User: A tryptophan sits between a proline and a glutamate in a loop of cystatin Pr15a. What does an antibody Fv need to bind there?

Target: TPKVCAGCPVEVDPNREDIKKSLAHVMAAKNSPDELVRIIKASTQVVNGIKYKVVFEVKNPSTNQVKICKTAYVSRPWEYEGYNVLEFGCKA

Starting Fv: VH: QVQLVQSGAEVKKPGASVKVSCKASGYTSDNDLINWMRQAPGQGLEWMGWIFLDGLFITYADKFQGRVTFTLDTSISTAYMELSRLRSDDTAVYYCARQTVRTYPALAYWGQGTLVTVSS VL: DVVMTQSPLSLPVTLGQPASISCRSSQSLLDSKGNNRLHWYLQKPGQSPQLLIYLASKRASGVPDRFSGSGSGTDFTLKISRVEAEDVGVYYCMQNVQAKSTFGQGTKLEIK

A model of the two together, with the target as the first chain:
Amino acid sequence: TPKVCAGCPVEVDPNREDIKKSLAHVMAAKNSPDELVRIIKASTQVVNGIKYKVVFEVKNPSTNQVKICKTAYVSRPWEYEGYNVLEFGCKA
Amino acid sequence: QVQLVQSGAEVKKPGASVKVSCKASGYTSDNDLINWMRQAPGQGLEWMGWIFLDGLFITYADKFQGRVTFTLDTSISTAYMELSRLRSDDTAVYYCARQTVRTYPALAYWGQGTLVTVSS
Amino acid sequence: DVVMTQSPLSLPVTLGQPASISCRSSQSLLDSKGNNRLHWYLQKPGQSPQLLIYLASKRASGVPDRFSGSGSGTDFTLKISRVEAEDVGVYYCMQNVQAKSTFGQGTKLEIK
């Protein structure tokens, strides 16, 4: 379970399976053409649900362009399937 | 069709632990939750927490944090609730119930209950 | 935690007469999709609880139409238009708008 600390984000292991699984779902939902290279850092925050913030590196398989991306999304598995994406953006 | 079958009644001494099983037939989706409740004799229902059936998310009621553990064995479609450092006021009937996200975002399917008696 | 308060706690009713049970919450039960995440359960003597009403007003499968739910936000009501003998038991409201769910204290319905 997430650490109980109202309004406190917690940095987590970026290689944790729930981070990989949730980011993959978010990238698919955004129809990202890029391939994930690595997850740089991740945090979780207990809100009404779990808010994820993930910084990650991607590569476009067609152009080989590498970008650093950030996303924030919320999971409320008792309320809805998937993730409510709050932000998703990349910079080369 | 979902049915939840719980393990049989248990008698424990104070300080011991108990592990109650909840076997689900018709296990369907990683989007479902197994909730655990208890009901002391003559008292109301008390929510203890839930475990998401993909095993990645668990929530415990504050009262039980540190004493209760939820686990899954997906190979046999069974959820477990373990309560440690038992006290006499933990005597209760313990229930599991399945909560779905789409069809019934509520406790639609309940197990038959497991009486746990804690006595010295 | 969200506190759920039921009234009355004891409800003697004459067969065939209407009954009404109130449930109030300490916080709004509206979720991000606009649903009131308030549910009603009946526990008949010697049985596990069973779902009656979900999302404040929707009847679960097999629940007779004499049961209805209403309300929004923090104030909710369960009504039985004509009480039958099989309606005896304890009624609970429950919220799951947040990760942590809570039940009301229960209302014991009896035939007088």

Expert: Every structure and outcome here is a prediction from modeled complexes, not a measurement. Numbering runs sequentially along each chain. Binder residues carry a VH or VL label, and unlabeled residues are the target's. Each design builds on the best so far, the parent.

User: What does VH V101K do to target engagement?

Expert: VH Val101, in CDR-H3, has no assignable contacts because the starting Fv lacks a reliable pose. Predicted engagement is about the same. Placement stays uncertain with lysine, and the change is dropped.

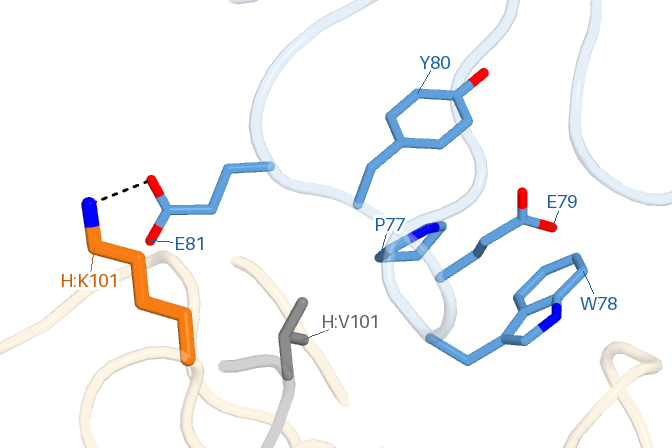
VH V101K is shown near Pro77 through Glu81, with the old side chain gray, the new one orange and target residues blue. In every panel, a dashed line is a polar contact in that particular model; the discussion ignores those that don't recur across predictions.

User: Is VL A99M harmful or helpful to the complex?

Expert: VL Ala99, in CDR-L3, likewise has no dependable contacts. The change is predicted to help. A defined pose emerges, with the methionine resting against Trp78 and its backbone hydrogen-bonding to Asn48. The longer nonpolar side chain probably gives the indole ring a surface that alanine cannot. This becomes the parent.

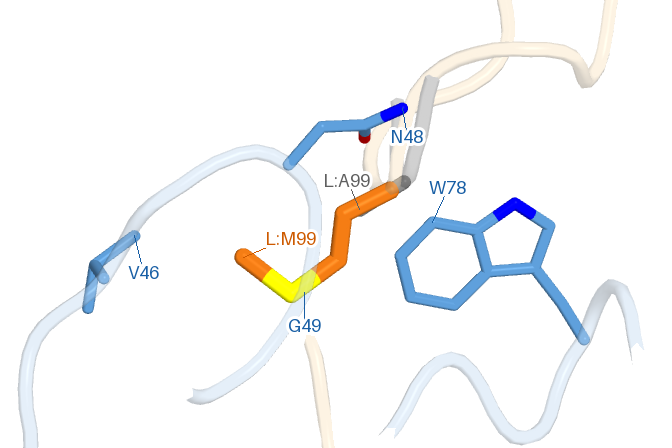
VL A99M is shown with Val46, Asn48, Gly49 and Trp78.

User: If the binder carries VL R37Y, does predicted binding get stronger?

Expert: VL Arg37, in CDR-L1, hydrogen-bonds to the Trp78 backbone and lies against Glu79. No, predicted binding weakens greatly. The Fv can no longer be placed with confidence, perhaps because a rigid tyrosine cannot reproduce arginine's reach to that backbone.

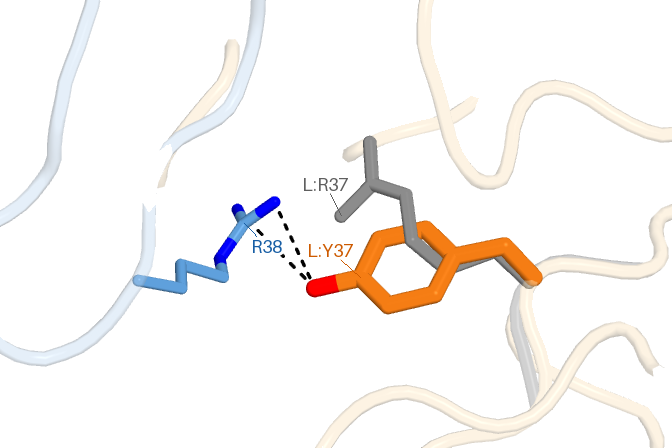
VL R37Y is shown with the target's Arg38, the parent overlaid on the new pose.

User: How would you describe the impact of VH F52S, VH L56Y and VL D31N together?

Expert: In CDR-H2, VH Phe52 touches Pro77 and VH Leu56 touches the helix residue Lys21. In CDR-L1, VL Asp31 lies against the similarly charged Glu79. The predicted impact is negative. No trustworthy pose remains, so contacts cannot say which change is responsible.

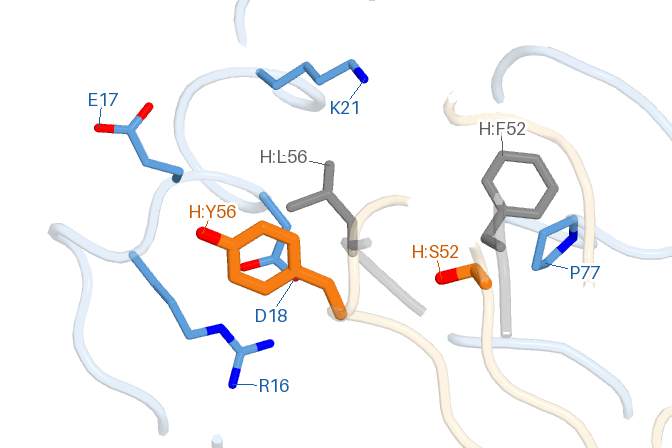
VH L56Y and F52S are shown with Arg16, Glu17, Asp18, Lys21 and Pro77.

User: Is the Fv predicted to bind better with VH F52K, VL D31N and VL K100L?

Expert: VH Phe52 and VL Asp31 again start beside Pro77 and Glu79, while VL Lys100, in CDR-L3, has no consistent partner. Yes, predicted binding is far better, and this becomes the parent.

VH Lys52 still meets Pro77, VL Asn31 hydrogen-bonds to Glu79, and VL Leu100 makes no lasting contact. VH Trp50 gains contact with Pro77, and VH Gln99 and VL Gln98 gain hydrogen bonds to Trp78, although VL Ser32 and VL Arg37 let go of Glu79. Replacing charge repulsion with a hydrogen bond plausibly helps, but VL D31N also appears in the preceding, poorer design, and no single change can take the credit.

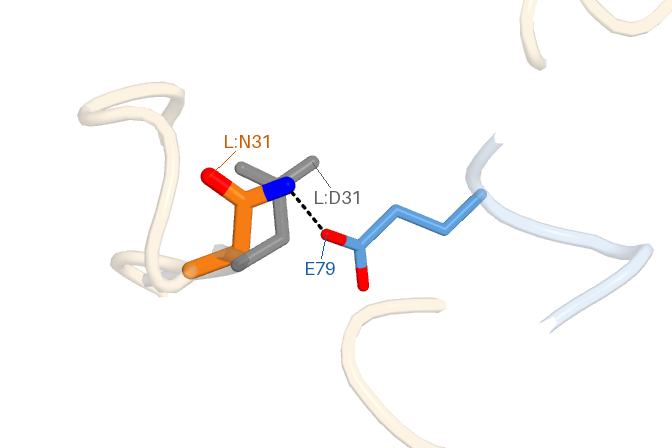
VL D31N is shown with Glu79.

User: Evaluate VH N31K, K52S and L56Y: is the prediction a better binder, a worse binder, or an equivalent one?

Expert: VH Asn31, in CDR-H1, hydrogen-bonds to Glu81. VH Lys52 touches Pro77, and VH Leu56 lies along Glu17, Asp18 and Lys21. The prediction is a far worse binder. VH Lys31 still touches Glu81 but approaches the positive Lys21, VH Ser52 loses Pro77, and VH Tyr56 keeps only Asp18 and Lys21. Hydrogen bonds from the VL backbone to Trp78 also disappear. Repulsion and lost packing may both contribute.

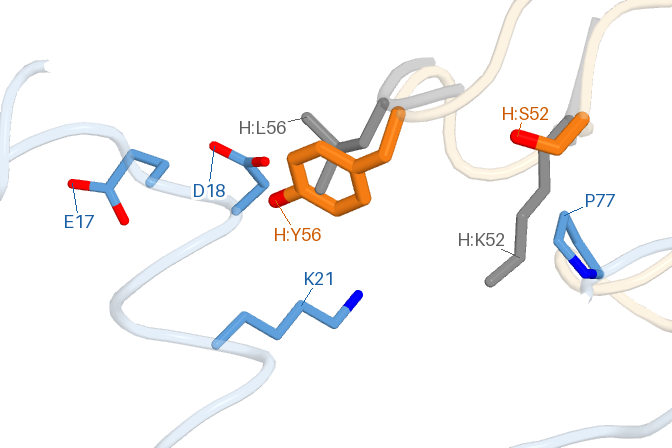
VH L56Y and K52S are shown with Glu17, Asp18, Lys21 and Pro77.

User: Predict the consequence of VH V101N, VL M99P and VL L100R for engagement.

Expert: VH Val101 rests on Tyr80 and Glu81, VL Met99 holds Asn48 and Trp78, and VL Leu100 has no regular partner. Engagement is expected to weaken. VH Asn101 gains a hydrogen bond to the Pro77 backbone, and VL Arg100 finds no steady contact. VL Pro99 loses the bond to Asn48, and both chains' Asn31 lose their bonds to the glutamates. These losses may outweigh the gains.

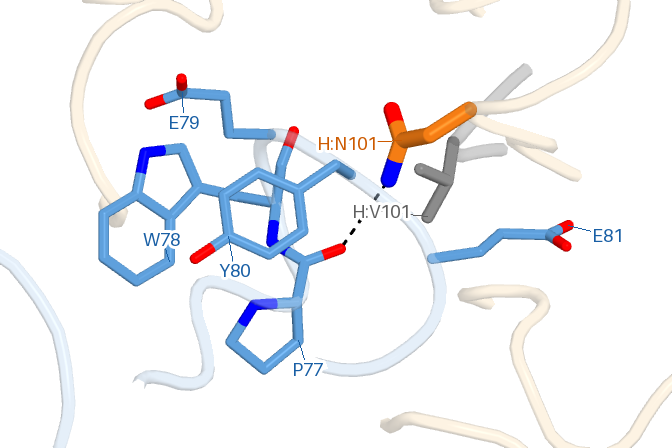
VH V101N is shown with Pro77 through Glu81.

User: Is VL M99P alone harmful or helpful?

Expert: VL Met99 meets Trp78 and bonds to Asn48 through its backbone. The change is predicted to be harmful. Proline keeps the Trp78 contact but loses the bond, probably because it has no backbone NH to donate. CDR-H2 also gives up contacts with Glu17, Ile50 and Pro77.

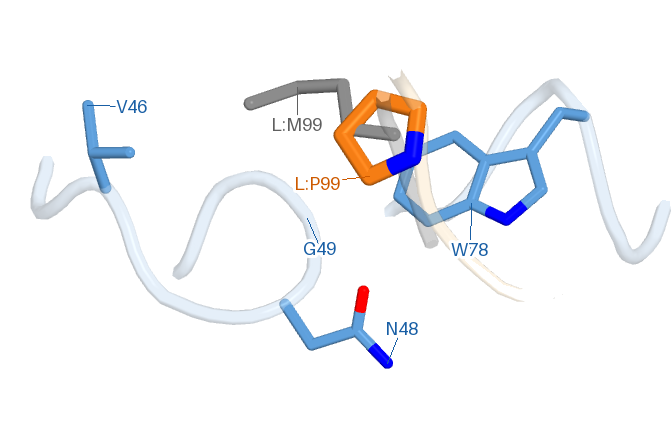
VL M99P is shown with Val46, Asn48, Gly49 and Trp78.

User: Is VL R37M expected to make binding stronger?

Expert: In this parent, VL Arg37 hydrogen-bonds to the Trp78 backbone. No, modeled binding weakens instead. Methionine only grazes Trp78 and Glu79. It is long and flexible but its side chain donates no hydrogen bond, which suggests that arginine's polar tip matters.

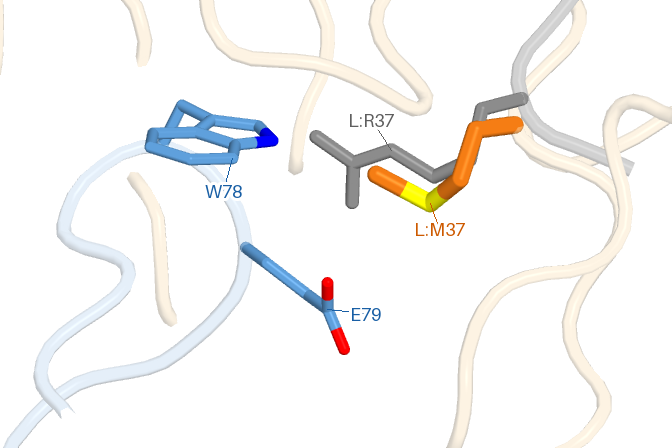
VL R37M is shown with Trp78 and Glu79.

User: What is the impact of VH R102Y, VL R37W and VL Q98Y?

Expert: VH Arg102, in CDR-H3, touches Glu81, while VL Arg37 and the VL Gln98 backbone hydrogen-bond to Trp78. The computed impact is negative. The Fv shifts, bringing VH Tyr102 onto Pro77, VL Trp37 onto Asn48 and Trp78, and VL Tyr98 onto Val47. Aromatic packing apparently fails to replace the lost hydrogen bonds, though the individual effects are not separated.

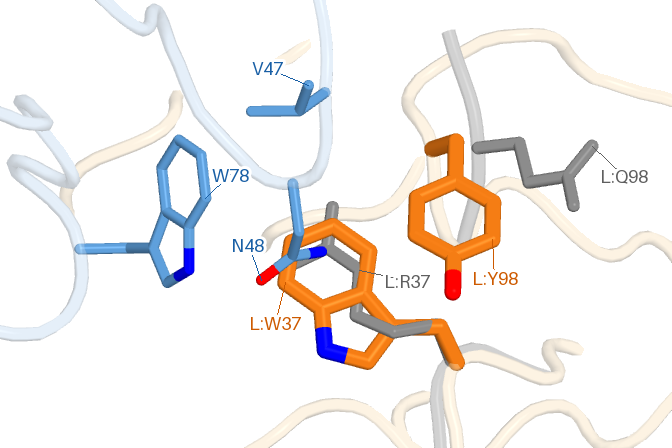
VL Q98Y and R37W are shown with Val47, Asn48 and Trp78, the parent overlaid on the new pose.

User: Is the Fv expected to bind better with VH F57M?

Expert: VH Phe57, in CDR-H2, sits against the strand residue Ile50 and against Pro77. Yes, predicted binding is slightly better, and this becomes the parent. Methionine keeps both partners, while VL Gln98 loses its bond to Trp78. A flexible side chain may fit more easily, but the contacts do not explain the small gain.

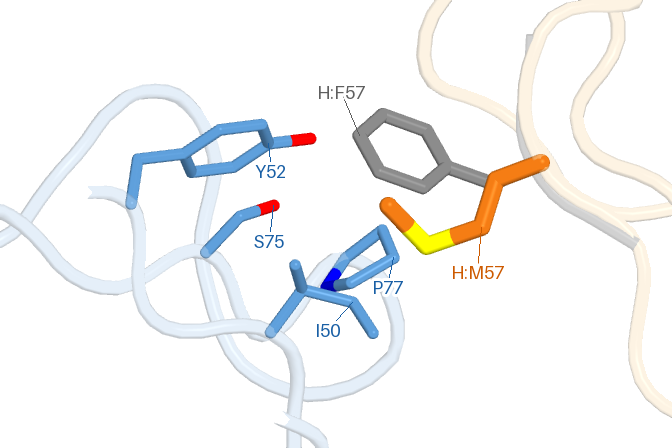
VH F57M is shown with Ile50, Tyr52, Ser75 and Pro77.

User: Evaluate VH N31K, VH L56G and VL M99I: better, worse, or equivalent?

Expert: VH Asn31 touches Glu81, VH Leu56 touches Glu17 and Asp18, and VL Met99 holds Asn48 and Trp78. This is predicted to be a far worse binder. The lysine and isoleucine preserve their positions' contacts, but glycine loses the helix, and other VH packing on Pro77 and Ile50 falls away. Removing the leucine may loosen that side of the interface, although the other changes could share the blame.

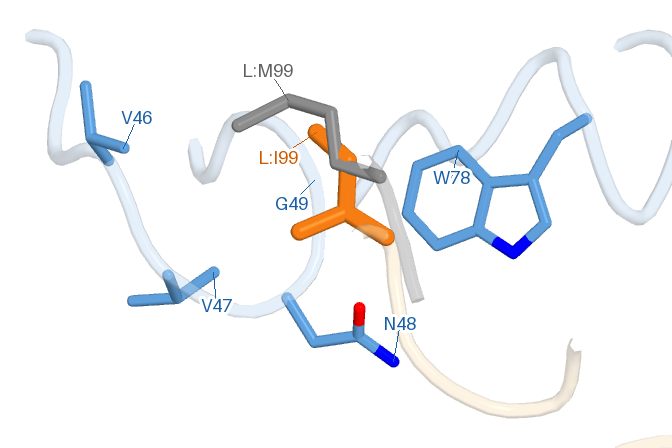
VL M99I is shown with Val46 through Gly49 and Trp78.

User: What consequence do you expect from VL N31R?

Expert: VL Asn31 lies against Glu79 and hydrogen-bonds to it. Predicted engagement is about unchanged, so the parent stays. Arginine forms a salt bridge with Glu79 but also comes near Arg76, so attraction and repulsion may cancel.

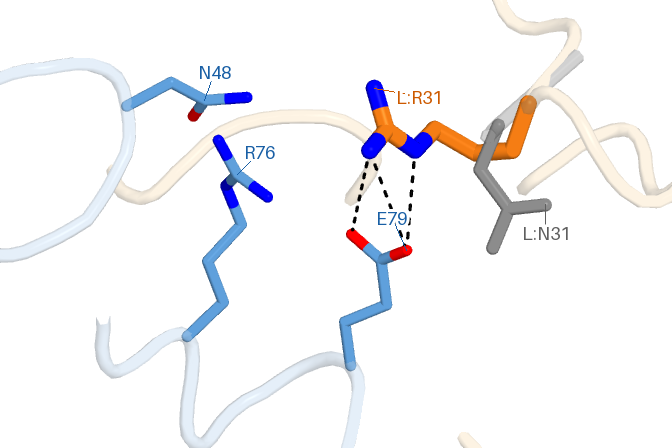
VL N31R is shown with Asn48, Arg76 and Glu79.

User: Does VL R37I harm or help the complex?

Expert: VL Arg37 now touches Trp78 as well as bonding to its backbone. The predicted harm is large. Isoleucine makes no stable contact, the Fv shifts, and VH Leu33 leaves Pro77 and Trp78. A short, nonpolar side chain presumably cannot supply the bond that helps position this loop.

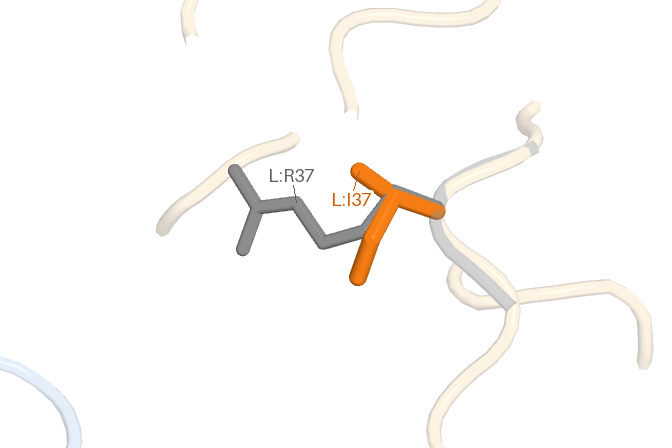
VL R37I is shown with the parent overlaid on the new pose and no target residue near enough to draw.

User: Which design is best overall, and what does this target want?

Expert: The best carries VH F52K and F57M with VL D31N, A99M and K100L. It is predicted to bind far better than the start, with moderate confidence in the modeled interface.

Its sequence: VH: QVQLVQSGAEVKKPGASVKVSCKASGYTSDNDLINWMRQAPGQGLEWMGWIKLDGLMITYADKFQGRVTFTLDTSISTAYMELSRLRSDDTAVYYCARQTVRTYPALAYWGQGTLVTVSS VL: DVVMTQSPLSLPVTLGQPASISCRSSQSLLNSKGNNRLHWYLQKPGQSPQLLIYLASKRASGVPDRFSGSGSGTDFTLKISRVEAEDVGVYYCMQNVQMLSTFGQGTKLEIK

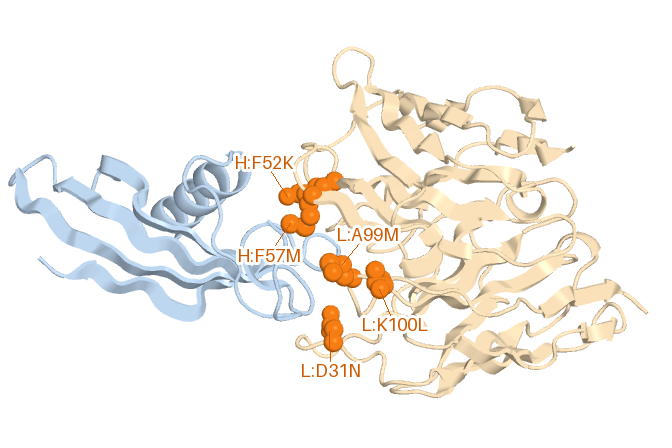
The final complex is shown with the target pale blue, the binder pale orange and side chains that differ from the start as orange spheres.

The predictions favor surrounding Pro77 and Trp78 with sizable side chains: VH Leu33, VH Trp50, VH Lys52, VH Met57 and VL Met99. Hydrogen bonds complete that grip, from VL Arg37 and VH Gln99 to the Trp78 backbone, and from the CDR-L3 backbone to Asn48 and Trp78.

Around this core, they favor a hydrogen-bond donor at VL 31 facing Glu79 and leucine at VH 56 against the helix. The model also pairs VH Asp54 with Lys21 and VH Arg102 with Glu81, though no design isolates these salt bridges.

They disfavor replacing VL Arg37, whether with an aromatic or an aliphatic residue, and placing proline at VL 99. Serine at VH 52, lysine at VH 31, and glycine or tyrosine at VH 56 also look unfavorable, but that evidence comes only from combined changes.